# A minibinder against a bacterial transcriptional repressor

The surface covered by this binder belongs to a bacterial transcriptional repressor and is built mainly from helices and an adjoining loop. Arginines and lysines give it a largely positive character, and among them lie threonines, leucines and a phenylalanine.

Target sequence: MKEIETILKAKGIRPTAVRLLVYKFMAKESLAMSLNDIEAAFGQTERTTLFRSLKLFEEKGLVHKIEDGSGIAKFALETAGENGANEKLHLHFHCSKCGETQCLTDQTIPNISLPKGFKATDANLVVKGLCDKCYQ

Starting sequence of the 90-residue helical minibinder: SSRFQKEFEEIAKLYEEYEALSLKEIEARLKIAKKIVSKADAVTQKLFDEGDDEAYDEFDNQMDNIGLDVGDIEEAIFYLEYGVDPRDLQ

Modelled complex:
């Protein structure tokens, strides 16, 4: 808990009990999670409280929102340990069979050229298909 | 202006009253804190159900501008119900 408290404070987040528990839960999960997924883990916590926590975490750069084409927003923790690299381009894989979405942090992402006068403010790459469990 | 300007103004008035109460006025502070959360929840739930992220961010930004963090109020409700001084949360 003290380690998580330090992480939240470093992002400018006051470490309320709910915020600590939501972070702890997300930190042990390897998959992108919807609000429904998180709510299922916190049966006593109001849905609006969980949503506010996720939006605050997104605002402060602790999590990122993933729109994987399912129509359901999912959230994943930002990768720890970035050393000034361009970590705003995220590669995600959405399995059409099981519906799970993964952050693929180890994969090479191609450089994308823009026409003169275009300025990117955000980018997201989503690959859809069958994951290794569903393909085989 | 924002979709929930009236609701924000009601919450802002409650927050002003909440901040003006003495720490010894535990029951009054608890009552107002619960009203703030209840009103914020009504807006938050509706905006979540509609998927209107821009309206939510605007609503949240208005609360941020007056220094209101609804999550902090929720934490304070827990302590007020046990008779603890929430000013230690500032």

Each trial made one substitution in the binder and compared the variant with the current lead, initially the starting design. All structures and effects on binding were computed by a model that predicts complexes and rates their interfaces; none was measured.

## Trial 1: Asp53Pro

Proline replaced Asp53, which lay in the binder's third helix and formed a salt bridge with target Lys65. The substitution was predicted to be damaging, and the variant could not be placed reliably on the target. Proline removes the charge and restricts the backbone, either of which may have mattered.

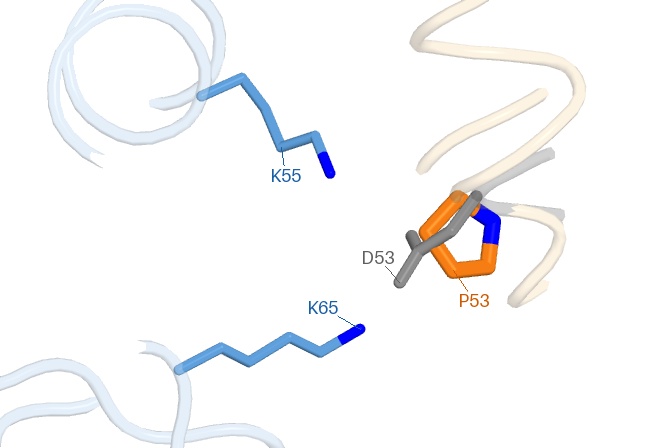
Asp53Pro is overlaid on the earlier pose, with the old side chain in gray, the new one in orange, and target Lys55 and Lys65 in blue. Dashes in these pictures mark polar contacts in a single prediction; the text follows the consensus of the predictions, so the two can differ.

## Trial 2: Gln45Phe

In the second helix, Gln45 rested against target Thr48 and was exchanged for phenylalanine. The variant scored below the current lead. Its position on the target was uncertain, but a rigid ring may fit less readily beside the threonine than a flexible, polar amide.

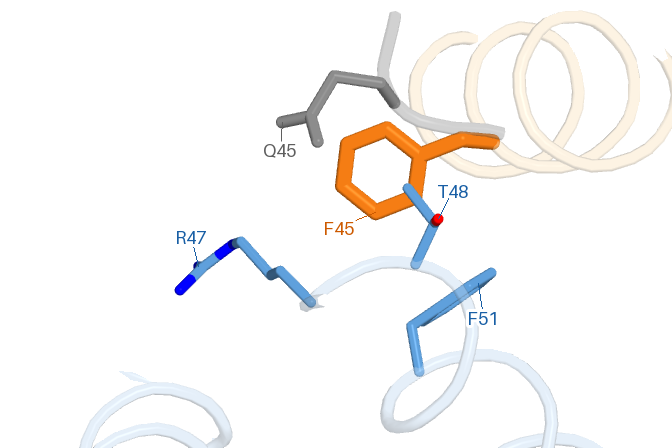
Gln45Phe is shown with target Arg47, Thr48 and Phe51.

## Trial 3: Asp69Tyr

Asp69, a binder loop residue paired with target Arg19, became tyrosine. This was predicted to diminish binding. No dependable arrangement of the complex emerged, plausibly because a neutral ring could not replace the carboxylate's attraction to arginine.

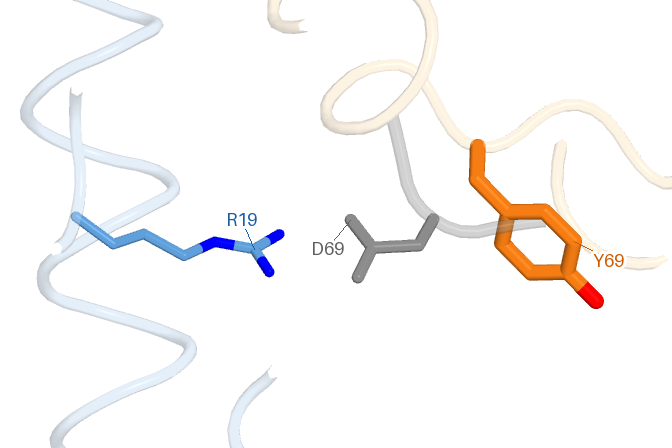
Asp69Tyr appears beside target Arg19.

## Trial 4: Val70Thr

Val70, in the fourth helix, lay against target Arg52 and was changed to threonine. The variant came out behind in the prediction, with its placement unresolved. Because the two side chains have similar shapes, the result suggests that a nonpolar surface was preferred alongside this arginine.

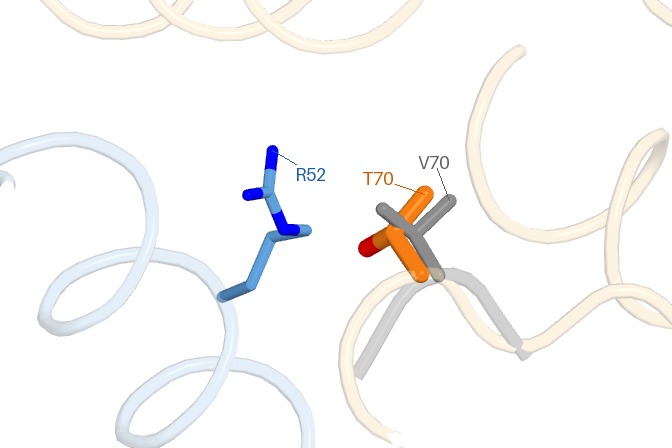
Val70Thr is superimposed on the earlier pose next to target Arg52.

## Trial 5: Glu75Tyr

Tyrosine took the place of Glu75, a fourth-helix residue that touched target Thr16 and hydrogen-bonded to the backbone of target Ala17. The substitution was predicted to be damaging. The model settled on no clear binding mode, and tyrosine was probably a poor substitute for a carboxylate as the backbone's partner.

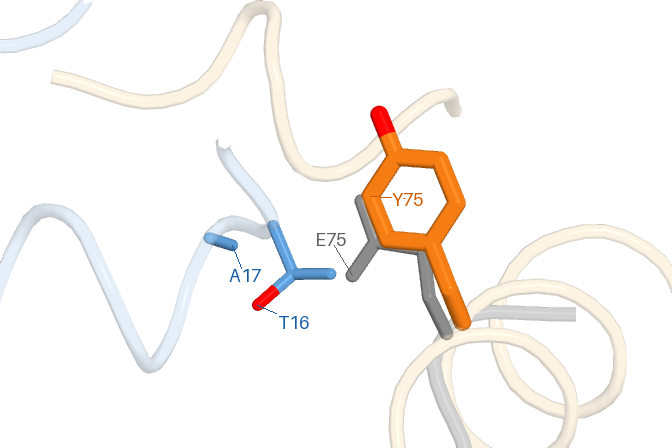
Glu75Tyr is laid onto the earlier pose with target Thr16 and Ala17.

## Trial 6: Thr44Ile

Thr44 of the second helix contacted target Thr48 and Phe51 and made a hydrogen bond to target Arg52. With isoleucine there, the design scored below the current lead and had no trustworthy placement. The loss of the hydroxyl or the extra bulk could have been responsible.

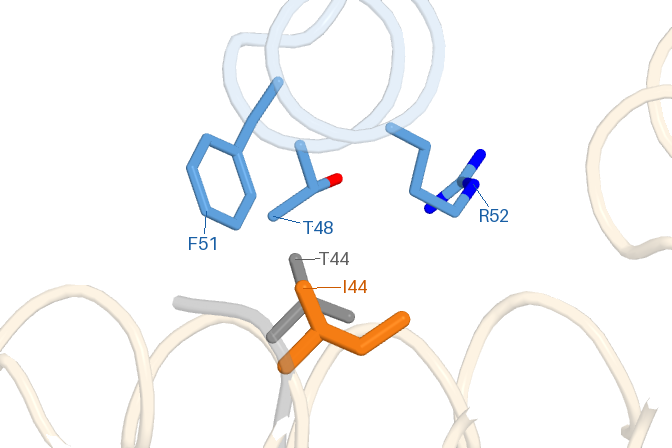
Thr44Ile is drawn with target Thr48, Phe51 and Arg52.

## Trial 7: Asp72Pro

Asp72, in the fourth helix, leaned on target Arg14 and formed salt bridges with it and with target Arg19. Its replacement by proline was predicted to diminish binding sharply. The complex was left poorly defined, perhaps because proline both removed the charge and disturbed the helical backbone.

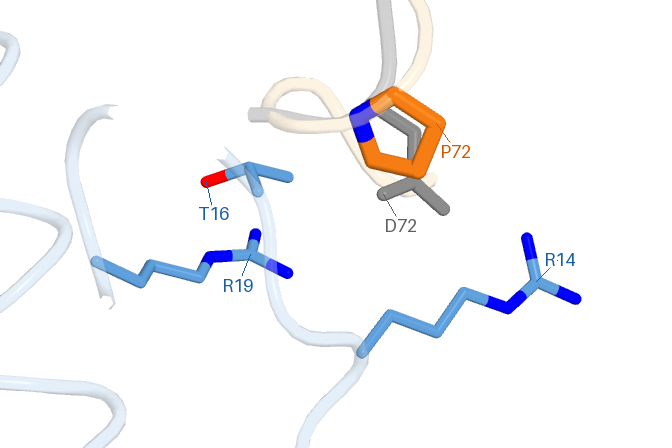
Asp72Pro is overlaid on the earlier pose near target Arg14, Thr16 and Arg19.

## Trial 8: Glu75Asp

Binder Glu75, in contact with target Thr16 and hydrogen-bonded to the Ala17 backbone, was shortened to aspartate. The variant came out far ahead in the prediction and became the current lead.

Asp75 kept the same contacts. Elsewhere, binder Tyr56 came to rest on target Arg52, while binder Asp72 lost its salt bridge to target Arg19. These shifts do not readily explain so large a gain. One possibility is that the shorter, less flexible acid held the hydrogen bond in a geometry that seated the whole binder better.

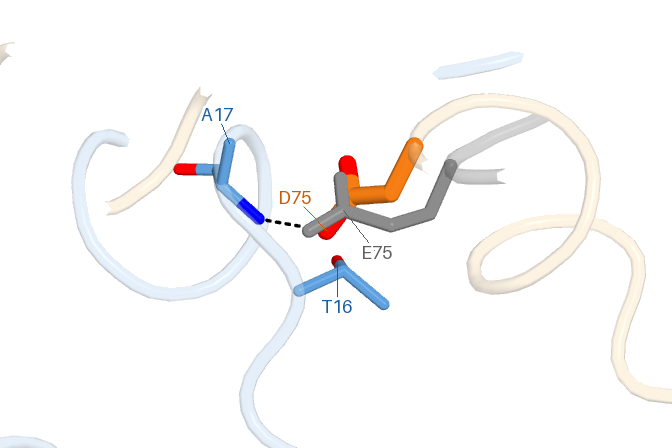
Glu75Asp is shown against target Thr16 and Ala17.

## Trial 9: Arg87Gln

In the current lead, Arg87 of the binder's terminal loop lay across target Thr16, Ala17 and Leu20. Glutamine at this position was predicted to be severely damaging.

Gln87 made no persistent contact with the target. Binder Gln90 also parted from target Leu21, and binder Tyr56 from target Arg52, although binder Asp72 gained packing with target Arg14 and a salt bridge to Arg19. A long, positively charged side chain may have helped hold the tail in place.

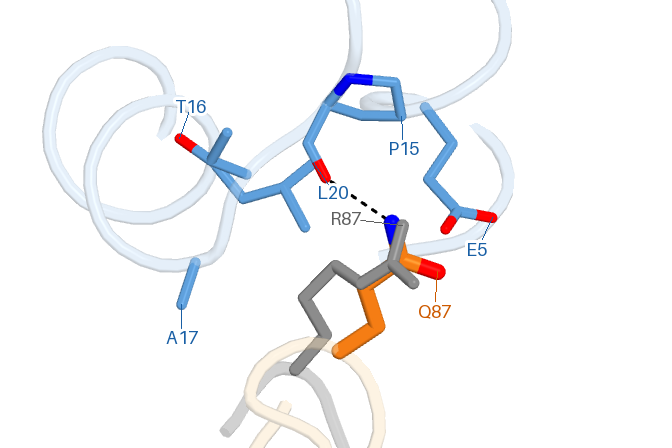
Arg87Gln appears with target Glu5, Pro15, Thr16, Ala17 and Leu20.

## Trial 10: Glu74Phe

Phenylalanine replaced Glu74, which reached from the fourth helix to touch and hydrogen-bond with target Thr49 and to form a salt bridge with target Arg52. The variant scored far below the current lead and could not be positioned with confidence. The likely reason is that phenylalanine can supply neither polar interaction.

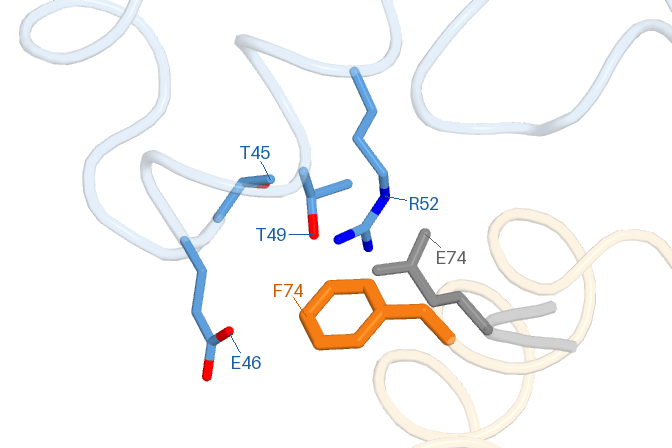
Glu74Phe is drawn among target Thr45, Glu46, Thr49 and Arg52.

## Trial 11: Asp69Trp

In the current lead, binder Asp69 touched target Arg14 and paired with the charges of both Arg14 and Arg19. Changing it to tryptophan was predicted to diminish binding greatly, and no reliable complex resulted. As with tyrosine, a bulky neutral ring seemed ill suited to this basic patch.

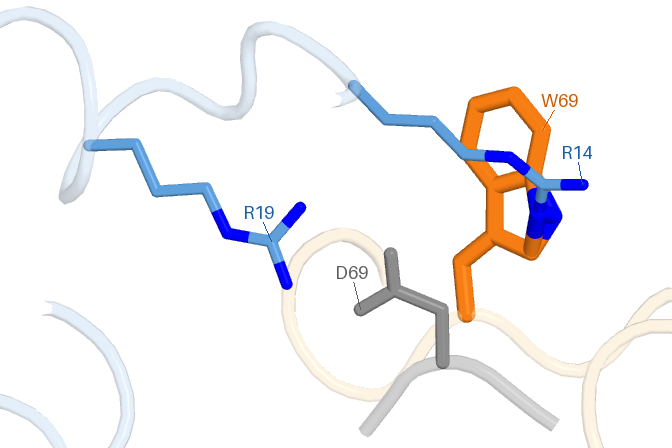
Asp69Trp is shown with target Arg14 and Arg19.

## Trial 12: Asp75Ile

Binder Asp75, which met target Thr16 and hydrogen-bonded to the Ala17 backbone, became isoleucine. The design fell far behind in the prediction. Its orientation was uncertain, but a branched hydrocarbon would presumably leave that backbone group without a partner.

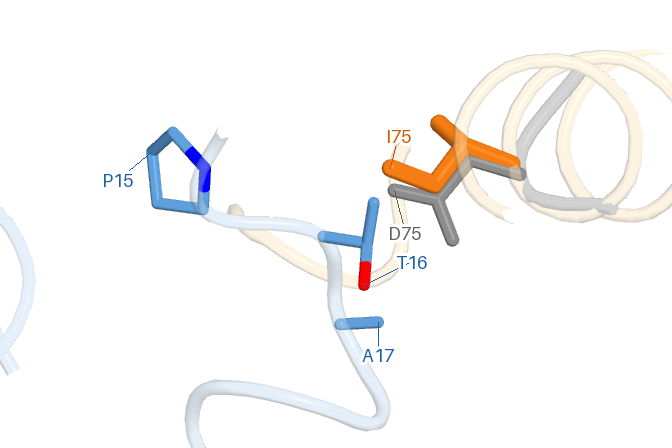
Asp75Ile is superimposed on the earlier pose beside target Pro15, Thr16 and Ala17.

## Trial 13: Phe48Ile

Phe48, in the binder's second helix, was nestled against target Leu35, Arg47 and Phe51. Replacing it with isoleucine was predicted to be advantageous, and this variant, which also carried Asp75, became the current lead.

Ile48 stayed on target Leu35 and Phe51 but touched target Thr48 instead of Arg47. Binder Asp53 gained a salt bridge to target Lys55, and binder Asp72 packed against target Arg14. The smaller side chain may have preserved the hydrophobic contact while letting the helices settle closer.

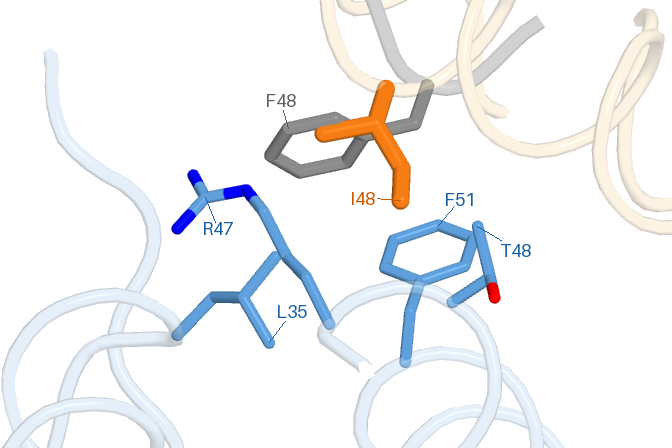
Phe48Ile appears with target Leu35, Arg47, Thr48 and Phe51.

## Trial 14: Asp75Tyr

Tyrosine was substituted for binder Asp75, still the partner of target Thr16 and the Ala17 backbone. The variant scored below the current lead.

Tyr75 touched Thr16 but lacked the backbone hydrogen bond. Binder Pro86 lost contact with target Ala17, and binder Arg87 with target Thr16 and Ala17, while binder Asp72 regained its salt bridge to target Arg19. The ring may have displaced the tail, and the result fits a preference for a compact acid at position 75.

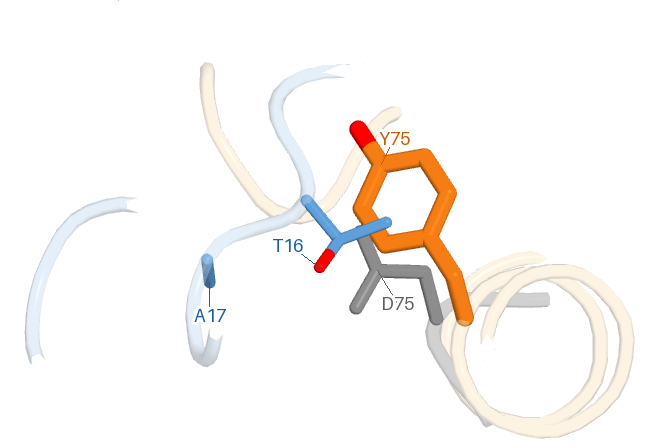
Asp75Tyr is drawn beside target Thr16 and Ala17.

## Trial 15: Asp72Glu

Binder Asp72, which lay against target Arg14 and formed a salt bridge with it, was lengthened to glutamate. The substitution was predicted to be tolerated, scoring about level with the current lead, and was not carried forward. Glu72 made the same contacts. Together with the proline result, this suggests that an acid of either length serves on an undisturbed helix.

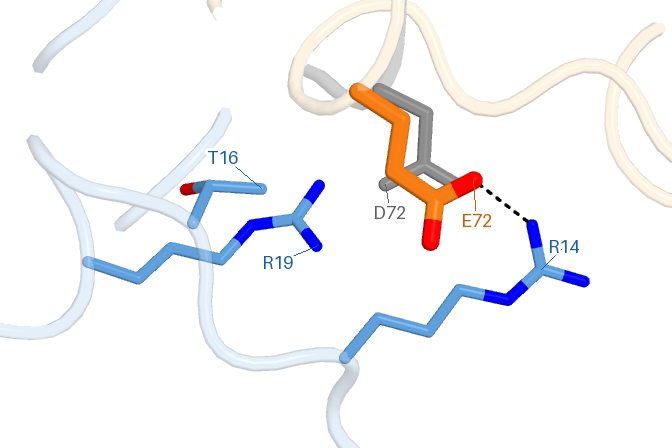
Asp72Glu is shown with target Arg14, Thr16 and Arg19.

## Trial 16: Arg87Lys

Lysine replaced binder Arg87 where it covered target Thr16, Ala17 and Leu20. Predicted binding was essentially unchanged, and the current lead was retained. Lys87 covered the same residues. Unlike glutamine, lysine shares arginine's long reach and positive charge, though the trials did not separate these properties.

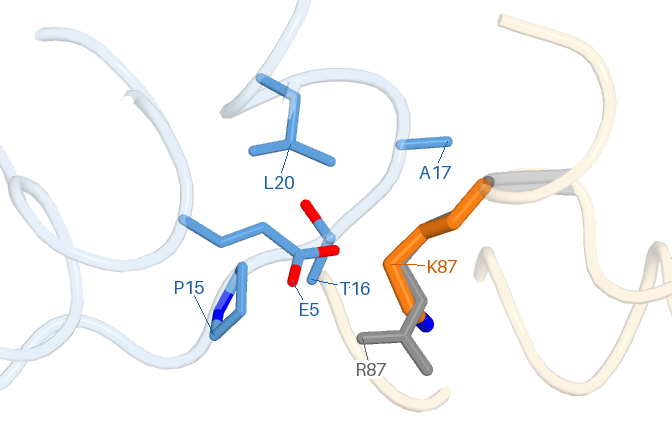
Arg87Lys appears among target Glu5, Pro15, Thr16, Ala17 and Leu20.

## The final design

The best design of the series combined Glu75Asp and Phe48Ile. It scored far above the start, and its interface was predicted with confidence.

Final sequence: SSRFQKEFEEIAKLYEEYEALSLKEIEARLKIAKKIVSKADAVTQKLIDEGDDEAYDEFDNQMDNIGLDVGDIEDAIFYLEYGVDPRDLQ

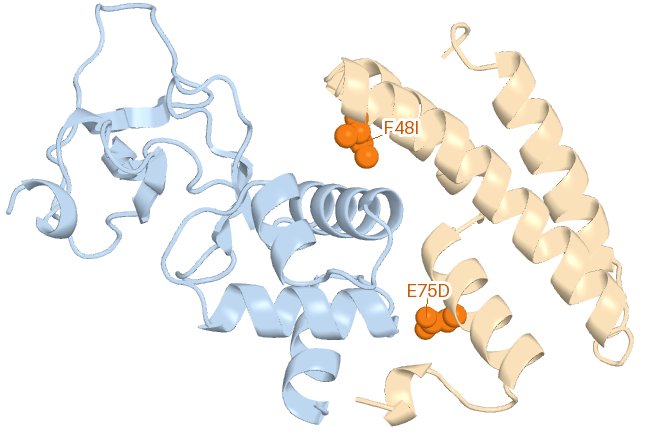
The whole final complex shows the target in pale blue and the binder in pale orange, with the side chains changed by Phe48Ile and Glu75Asp as orange spheres.

## What this target wants from a binder

The predictions favored acids facing the target's basic residues: binder Asp69 and either acid at position 72 for target Arg19 and Arg14, binder Glu74 for target Arg52, and binder Asp53 for target Lys55 and Lys65. At the backbone of target Ala17, length mattered too, and aspartate was strongly preferred to glutamate at binder position 75.

For packing, they favored isoleucine over phenylalanine at binder position 48, against target Leu35 and Phe51, and valine over threonine at position 70. Binder Thr44 and Gln45 were better retained beside target Thr48, and position 87 needed a long basic side chain, arginine or lysine, over target Thr16, Ala17 and Leu20.

The predictions argued against aromatic rings at binder positions 45, 69, 74 and 75, isoleucine at 44 or 75, proline at 53 or 72, and glutamine at 87.